The target is a bacterial integrase, possibly a single domain of it.

Target sequence: MTKAETERHLRGIYFEWIRENRDTSEKELSFHGYICHLPNFSAFRFGAARDYQQTAMWVREWNEQLGISS

Starting nanobody, numbered sequentially rather than by an antibody scheme: QVQLVESGGGLVQTGGSLRLSCAASGRTESVPMMGWFRQAPGKEREFVSSIAIPGDAEFYANSVKGRFTISRDNAKNTVYLQMNSLKAEDTAVYYCAAVEFKPKGRRPPRVKVYWGQGTQVTVSS

Computed backbone of the complex, before any changes:
């Protein structure tokens, strides 16, 4: 996958995941823990950033879109 | 519940080494990931390293890759962080974290994060 494809794919997963995890503490850590166990994790691409750091940046952006405090 | 106890912190000179341990107890059968975070004074807690359970896939912050190694004891619920070539910027309180998955059928699992109390690492020149 490309980075753009990865971002779009993970956004869809996050929006589904957050329905069950809206009150989960440390959503950045928690979501990274979840995605690294997905069967297709090895296909994900995070660009120049490290996978945790890029994931955390995306989660912060998506939380703003959803009106969720992190 | 999952309880985490860190050990192995201390004072070391630059270029030195330390090995941190994190022992997990309680309901650990649903803990698919453990890891290390650190917090220096006046900074936010930052990711250091994590290890997936099972499979032992390792993840590292760029600042520690090549110097730190995470490992797990298969017979124990214990995770280690071997820290080599330590630098002043590695000075922080190091926290162990565990991510517990609570299955919910076909829905994504609920996750819960547990933290240890932290162990101080101080690197002096």
């Amino acid at each position: 996958m490309t980075k753009a494809e990865t971002e779009r794919h993970l956004r869809g997963i996050y929006f589904e995941w957050i329905r069950e995890n809206r009150d989960t503490s440390e959503k950045e850590l928690s979501f990274h823990g979840y995605i690294c166990h997905l069967p297709n994790f090895s296909a994900f691409r995070f660009g120049a950033a490290r996978d945790y750091q890029q994931t955390a940046m995306w989660v912060r952006e998506w939380n703003e879109q959803l009106g969720i405090s992190s | 519940q999952v309880q985490l106890v860190e050990s192995g912190g201390g004072l070391v000179q630059t270029g030195g080494s330390l090995r941190l341990s994190c022992a997990a107890s309680g309901r650990t059968e649903s803990v698919p990931m453990m890891g290390w975070f650190r917090q220096a004074p006046g900074k936010e807690r930052e990711f250091v390293s994590s290890i997936a359970i099972p499979g032992d896939a390792e993840f590292y912050a760029n600042s520690v890759k090549g110097r730190f190694t995470i490992s797990r004891d298969n017979a124990k619920n214990t995770v280690y962080l071997q820290m080599n070539s330590l630098k002043a910027e590695d000075t922080a309180v190091y926290y162990c974290a565990a991510v517990e998955f609570k299955p919910k059928g076909r829905r994504p699992p609920r996750v819960k994060v547990y933290w240890g109390q932290g162990t101080q690492v101080t690197v002096s020149s």

Every structure here is computed, and every binding outcome is inferred from those models rather than measured.

Round 1 puts isoleucine in place of the binder's Lys104 and arginine in place of its Pro108, both in CDR3. The lysine forms a salt bridge with target Glu20, and the proline rests against target Glu16 and Trp17. With these edits, the binder ends up with far worse predicted binding. It cannot be placed reliably, so its contacts are unknown, though losing the charge pair may contribute. The starting design remains the incumbent.

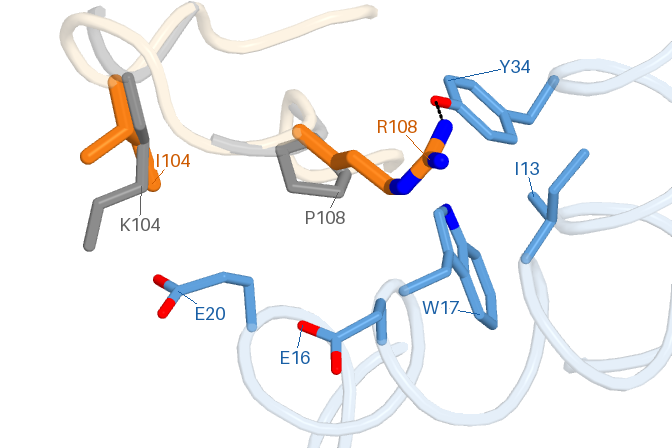
Arginine in place of Pro108 and isoleucine in place of Lys104, old side chains gray and new ones orange, with target Ile13, Glu16, Trp17, Glu20 and Tyr34 in blue. These views use one predicted model apiece and draw its polar contacts as dashes; the text follows the consensus of the predictions, so the two can differ.

Round 2 tries tryptophan in place of Phe59 in CDR2 and proline in place of Val111 in CDR3. Phe59 touches target Cys36 and Phe41, while Val111 touches target Trp17 and Ser30 and hydrogen-bonds through its backbone to target Asn21 and Thr24. What this variant does to predicted binding is reduce it. No dependable pose emerges. Proline lacks a backbone NH and could disrupt those bonds, but tryptophan's bulk may also matter.

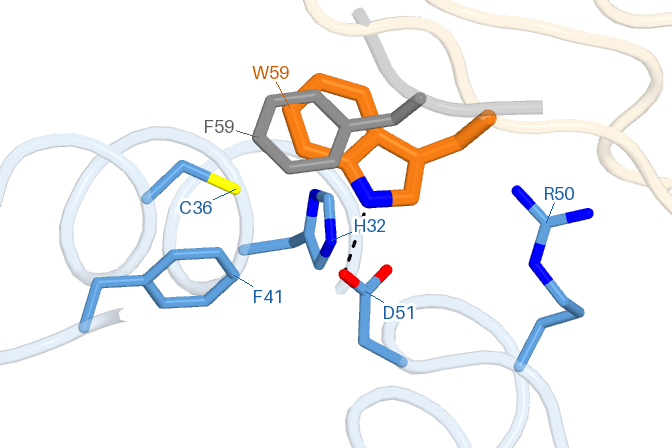
Tryptophan in place of Phe59, with target His32, Cys36, Phe41, Arg50 and Asp51.

Round 3 has threonine in place of Pro32 in CDR1 and isoleucine in place of Pro109 in CDR3. Pro32 lies against target His37 and bonds to it through the backbone. Pro109 lies against target Tyr34, its backbone bonded to target Asn21. Computed affinity following these edits turns out lower. The placement is too uncertain to say why.

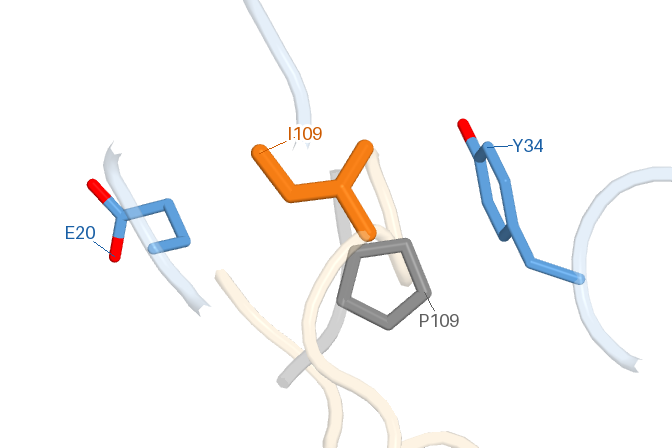
Isoleucine in place of Pro109, with target Glu20 and Tyr34.

Round 4 sets leucine in place of Pro109 and asparagine in place of Val111. Both original residues make backbone hydrogen bonds to target Asn21, and between them they touch target Trp17, Ser30 and Tyr34. As for this pair, the binder is predicted to end up binding worse. No trustworthy pose shows which edit is responsible.

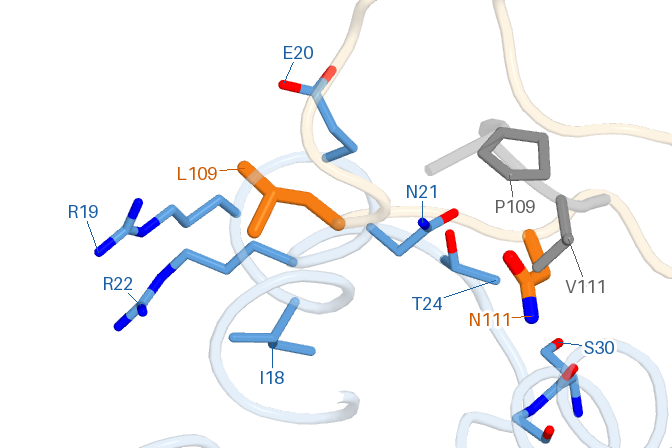
Asparagine in place of Val111 and leucine in place of Pro109, overlaid on the incumbent's pose near target Glu20, Asn21, Thr24 and Ser30.

Round 5 brings arginine in place of Ser50, a CDR2 residue that grazes target His32, and threonine in place of Pro109, beside target Asn21 and Tyr34. What the variant does to modelled binding is reduce it sharply. Its position is unresolved, but a long, charged side chain may not fit where serine sits.

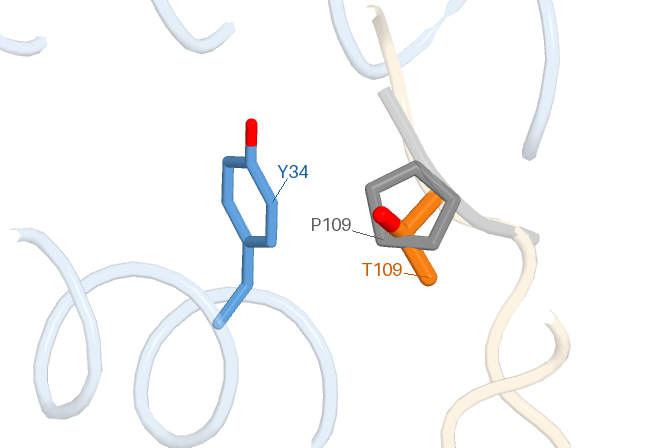
Threonine in place of Pro109, with target Tyr34.

Round 6 combines valine in place of Ala52, which brushes target His37 from CDR2, with asparagine in place of Pro109, the neighbor of target Asn21 and Tyr34. Predicted affinity following the pair turns out lower. There are no reliable new contacts to explain the drop.

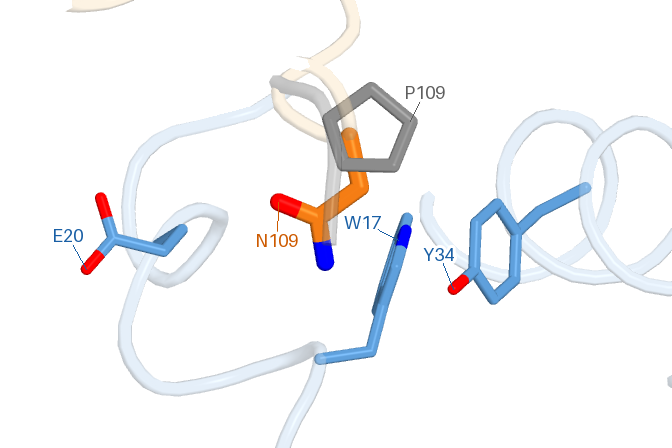
Asparagine in place of Pro109, with target Trp17, Glu20 and Tyr34.

Round 7 uses isoleucine in place of Lys104, the salt-bridge partner of target Glu20, and valine in place of Pro109, which meets target Asn21 and Tyr34. Here the binder ends up with far worse expected binding, and without a settled pose. Round 1 shares the isoleucine and the steep fall, which casts suspicion on removing the lysine, although neither round isolates that edit.

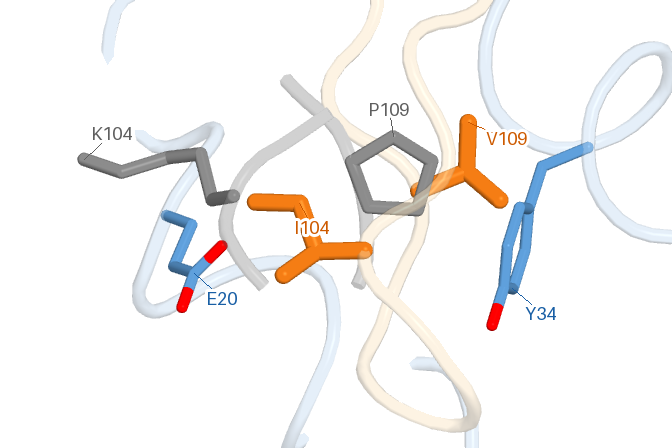
Valine in place of Pro109 and isoleucine in place of Lys104, with target Glu20 and Tyr34.

Round 8 puts asparagine in place of both Phe59, which touches target Cys36 and Phe41, and Pro108, which touches target Glu16 and Trp17. What this does to computed binding is weaken it. The pose is uncertain, so lost packing from the two rings is only a possible cause.

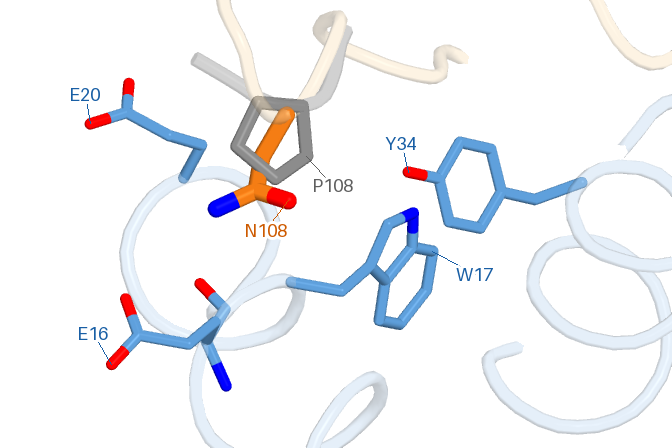
Asparagine in place of Pro108, with target Glu16, Trp17, Glu20 and Tyr34.

Round 9 edits CDR1, with valine in place of Pro32, next to target His37, and leucine in place of Met33, which lies over target Gly33 and Cys36. Predicted affinity following these edits turns out much higher, and the variant becomes the incumbent. Val32 keeps the packing and backbone bond to target His37, while Leu33 retains only target Gly33. Elsewhere, binder Asn62 bonds to the backbone of target Ala48, and binder Val113 reaches target Glu26. The branched side chains may seat the loop better on the helix, where glycine leaves room, but the credit belongs to the pair.

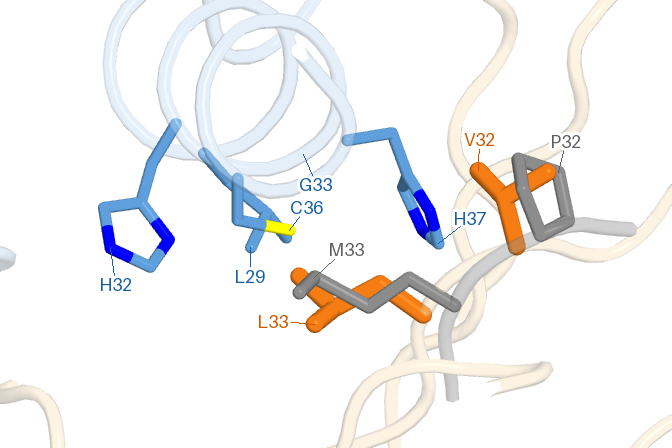
Leucine in place of Met33 and valine in place of Pro32, with target Leu29, His32, Gly33, Cys36 and His37.

Round 10 edits CDR2, with proline in place of Ala52, which skims target Cys36 and His37, and arginine in place of Gly55, which has no consistent contact. As for these edits, the binder is modelled as binding far worse. Pro52 meets target Cys36, and Arg55 bonds to that residue's backbone and leans on target His37. However, binder Leu33 leaves target Gly33, and binder Val111 loses its bond to target Thr24, suggesting that the local gains displace other loops.

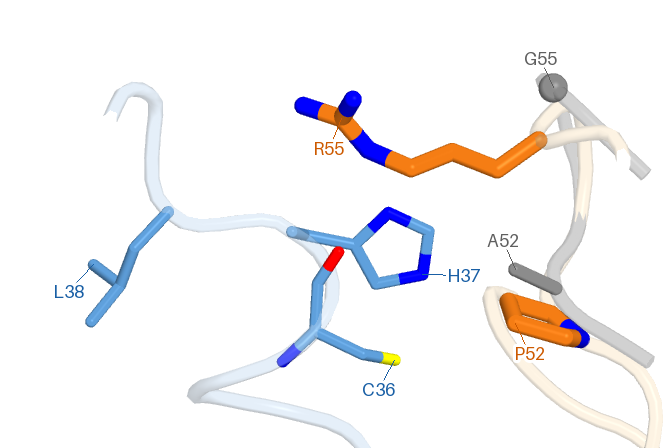
Proline in place of Ala52 and arginine in place of Gly55, with target Cys36, His37 and Leu38.

Round 11 tests proline in place of Ile53, a CDR2 residue in faint contact with target His37, and tyrosine in place of Phe59, now nestled among target His32, Cys36, Phe41 and Asp51. What the variant does to predicted binding is cut it greatly. Pro53 stays marginal, while Tyr59 hydrogen-bonds to target Asp51 and leaves target Cys36 and Phe41. The hydroxyl may draw the ring away from its nonpolar partners, though proline could also distort the loop.

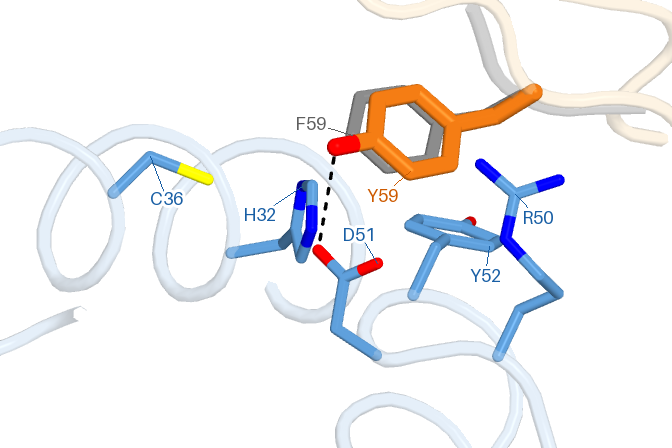
Tyrosine in place of Phe59, with the incumbent overlaid on the new pose near target His32, Cys36, Arg50, Asp51 and Tyr52.

Round 12 takes leucine in place of Phe101 in CDR3 and arginine in place of Pro108. The phenylalanine covers target Gly33 and Tyr34, and the proline now touches target Trp17, Glu20 and Tyr34. Modelled affinity afterward turns out far lower. Leu101 contacts target Tyr34 and His37, and Arg108 forms a salt bridge with target Glu16, but binder Val32 loses its backbone bond to target His37. Disturbance around that histidine may outweigh the new charge pair.

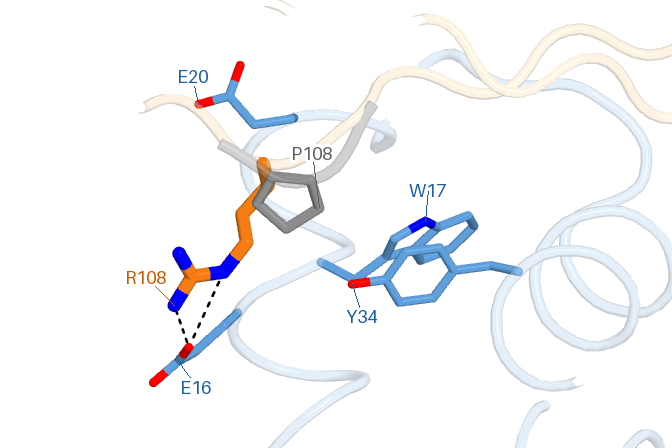
Arginine in place of Pro108, with target Glu16, Trp17, Glu20 and Tyr34.

Round 13 pairs arginine in place of Pro108 with alanine in place of Val111. The proline contacts target Trp17, Glu20 and Tyr34, and the valine side chain contacts target Trp17 and Ser30. With this pair, the binder ends up with better predicted binding, and both edits are carried forward. Arg108 lies along target Glu16, Trp17 and Glu20. Ala111 gives up the packing but keeps the backbone bonds to target Asn21 and Thr24, and binder Ile53 gains one to target His37. Arginine plausibly suits the acidic patch, although rounds 1 and 12 show that the result depends on the accompanying edit.

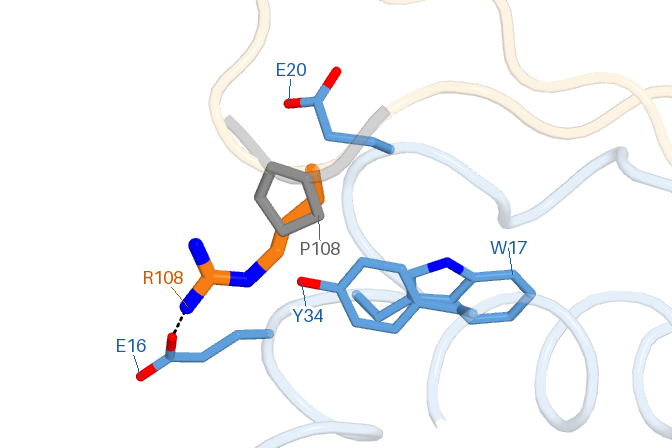
Arginine in place of Pro108, with target Glu16, Trp17, Glu20 and Tyr34.

Round 14 introduces glutamate in place of Phe101, over target Gly33 and Tyr34, and valine in place of Pro109, beside target Asn21 and Tyr34. What this variant does to computed binding is improve it, making it the incumbent. Glu101 rests on target Tyr34 and hydrogen-bonds to its backbone, Val109 preserves the proline's contacts, and binder Lys104 gains contact with target Glu20. The added bond may help, but neither edit is tested alone. Valine is evidently tolerated here, which adds to the suspicion of the lysine edit in round 7.

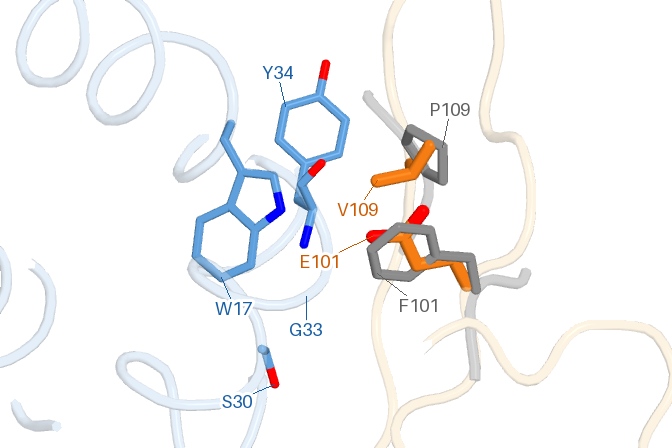
Valine in place of Pro109 and glutamate in place of Phe101, with target Trp17, Ser30, Gly33 and Tyr34.

Round 15 has tyrosine in place of Ser50, now without a steady partner, and valine in place of Ala52, which lightly touches target Cys36 and His37. Expected affinity following these edits turns out much lower. Tyr50 bonds to target His32 and touches target Tyr52, while Val52 presses on target Cys36 and His37. Binder Leu33 and Phe59 both lose packing, and the salt bridge from binder Arg45 to target Glu26 breaks. The extra bulk may prop the surfaces apart.

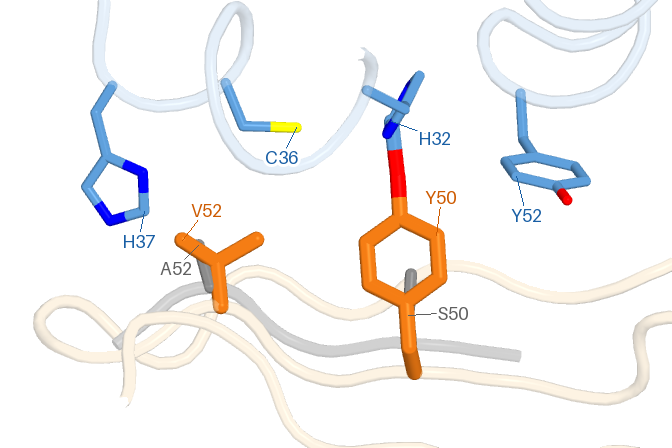
Tyrosine in place of Ser50 and valine in place of Ala52, with target His32, Cys36, His37 and Tyr52.

Round 16 tries leucine in place of Phe59, which contacts target His32, Cys36, Phe41 and Asp51, and arginine in place of Ala97, which just reaches target Leu29 from CDR3. As for these edits, predicted binding ends up far worse. No reliable pose is found. Losing the aromatic ring and crowding a charge beside a leucine are both plausible costs.

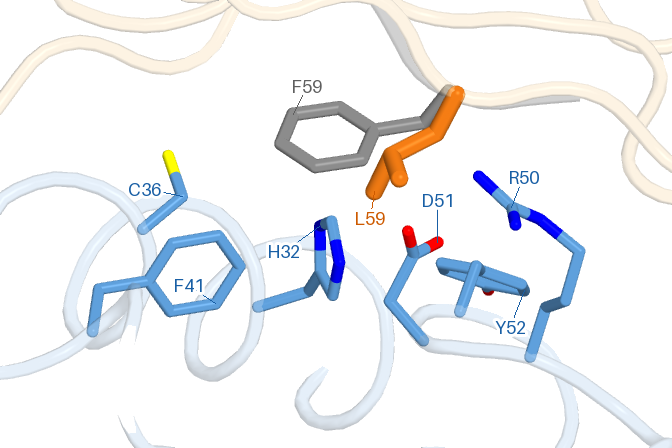
Leucine in place of Phe59, overlaid on the incumbent's pose near target His32, Cys36, Phe41 and Asp51.

Round 17 sets leucine in place of Val99, a CDR3 residue against target Leu29 and Ser30, and lysine in place of Arg108, now salt-bridged to target Glu20. What the variant does to modelled binding is essentially nothing, so the incumbent stays. Leu99 shifts to target Ser30 and Gly33, and Lys108 still touches target Glu20. Both edits conserve side-chain character, which may explain the tolerance. Binder Leu33 loses target Gly33 here too, so that loss alone cannot explain the earlier falls.

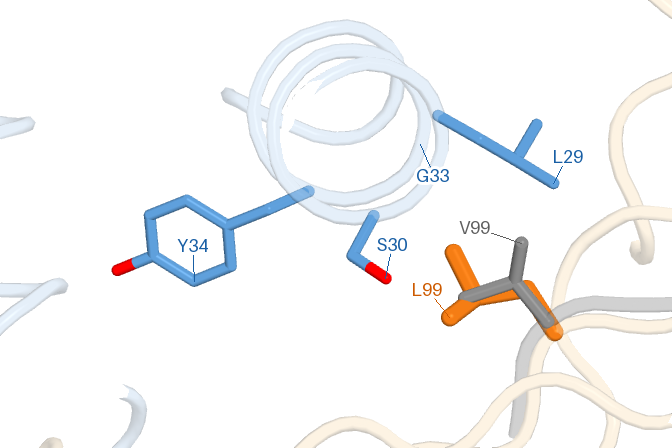
Leucine in place of Val99, with target Leu29, Ser30, Gly33 and Tyr34.

Round 18 puts leucine in place of Ala52, at the edge of target Cys36 and His37, and threonine in place of Arg110, a CDR3 residue bonded to the backbone of target Glu20. Computed affinity following the pair turns out far lower. Leu52 fits against target Cys36 and His37, and Thr110 engages target Asn21, Thr24 and Ser30, while binder Leu33 and Val113 lose target Gly33 and Leu29, respectively. Crowding at binder position 52 is again a candidate, as is the missing arginine.

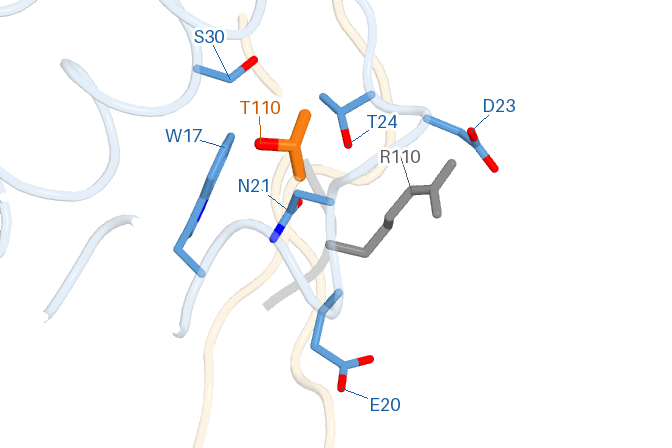
Threonine in place of Arg110, with target Trp17, Glu20, Asn21, Asp23, Thr24 and Ser30.

Round 19 uses asparagine in place of Leu33, over target Gly33, and glutamate in place of Phe59, among target His32, Cys36, Phe41 and Asp51. With these edits, the binder ends up with much worse predicted binding. Asn33 keeps the glycine contact, but Glu59 moves to target Arg50, Asp51 and Tyr52, and binder Phe37 loses that tyrosine. Although Glu59 bonds to the aspartate's backbone, their negative charges sit close together. Repulsion and lost nonpolar packing probably both contribute.

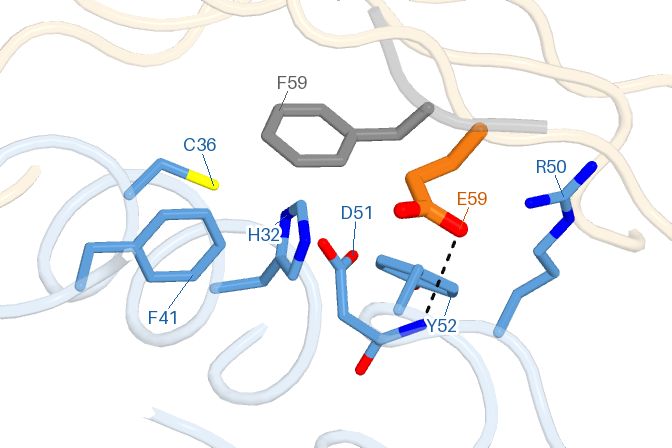
Glutamate in place of Phe59, with target His32, Cys36, Phe41, Arg50, Asp51 and Tyr52.

The best design is the incumbent from round 14, carrying Val32, Leu33, Glu101, Arg108, Val109 and Ala111. It is predicted to bind far better than the start, with a confidently modelled interface.

Final sequence: QVQLVESGGGLVQTGGSLRLSCAASGRTESVVLMGWFRQAPGKEREFVSSIAIPGDAEFYANSVKGRFTISRDNAKNTVYLQMNSLKAEDTAVYYCAAVEEKPKGRRRVRAKVYWGQGTQVTVSS

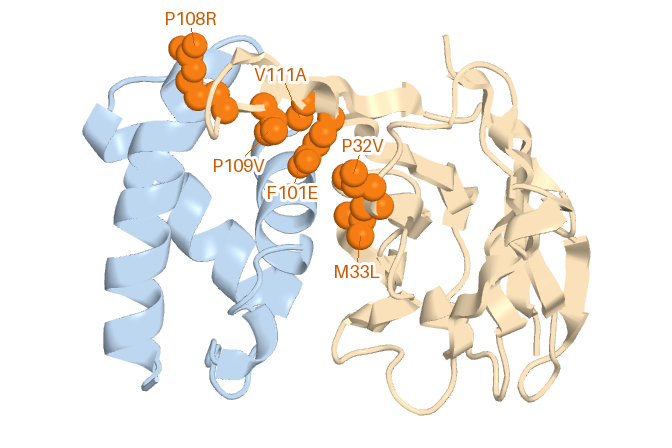
The whole final complex, target pale blue and binder pale orange, with side chains that differ from the start as orange spheres.

The predictions favor a binder that lies close against this target's helices and secures itself with backbone hydrogen bonds: from binder positions 32 and 53 to target His37, from 109 and 111 to target Asn21, and from 111 to target Thr24. Branched nonpolar side chains suit binder positions 32, 33, 99 and 109, and alanine suffices at 111. Positive residues at 104 and 108 complement target Glu20, and glutamate at 101 can bond to the backbone of target Tyr34. In the binder's framework, Phe37 and Phe47 cover target Tyr52, while Arg45 and Trp115 meet target Glu26.

The models also favor keeping binder Phe59 against target Cys36 and Phe41, and keeping binder positions 50 and 52 small. Every variant that replaces that ring, enlarges those positions or removes Lys104 fares worse, even when it adds contacts, and an acidic side chain next to target Asp51 looks best avoided. Because all edits come in pairs, each preference remains an inference from combinations.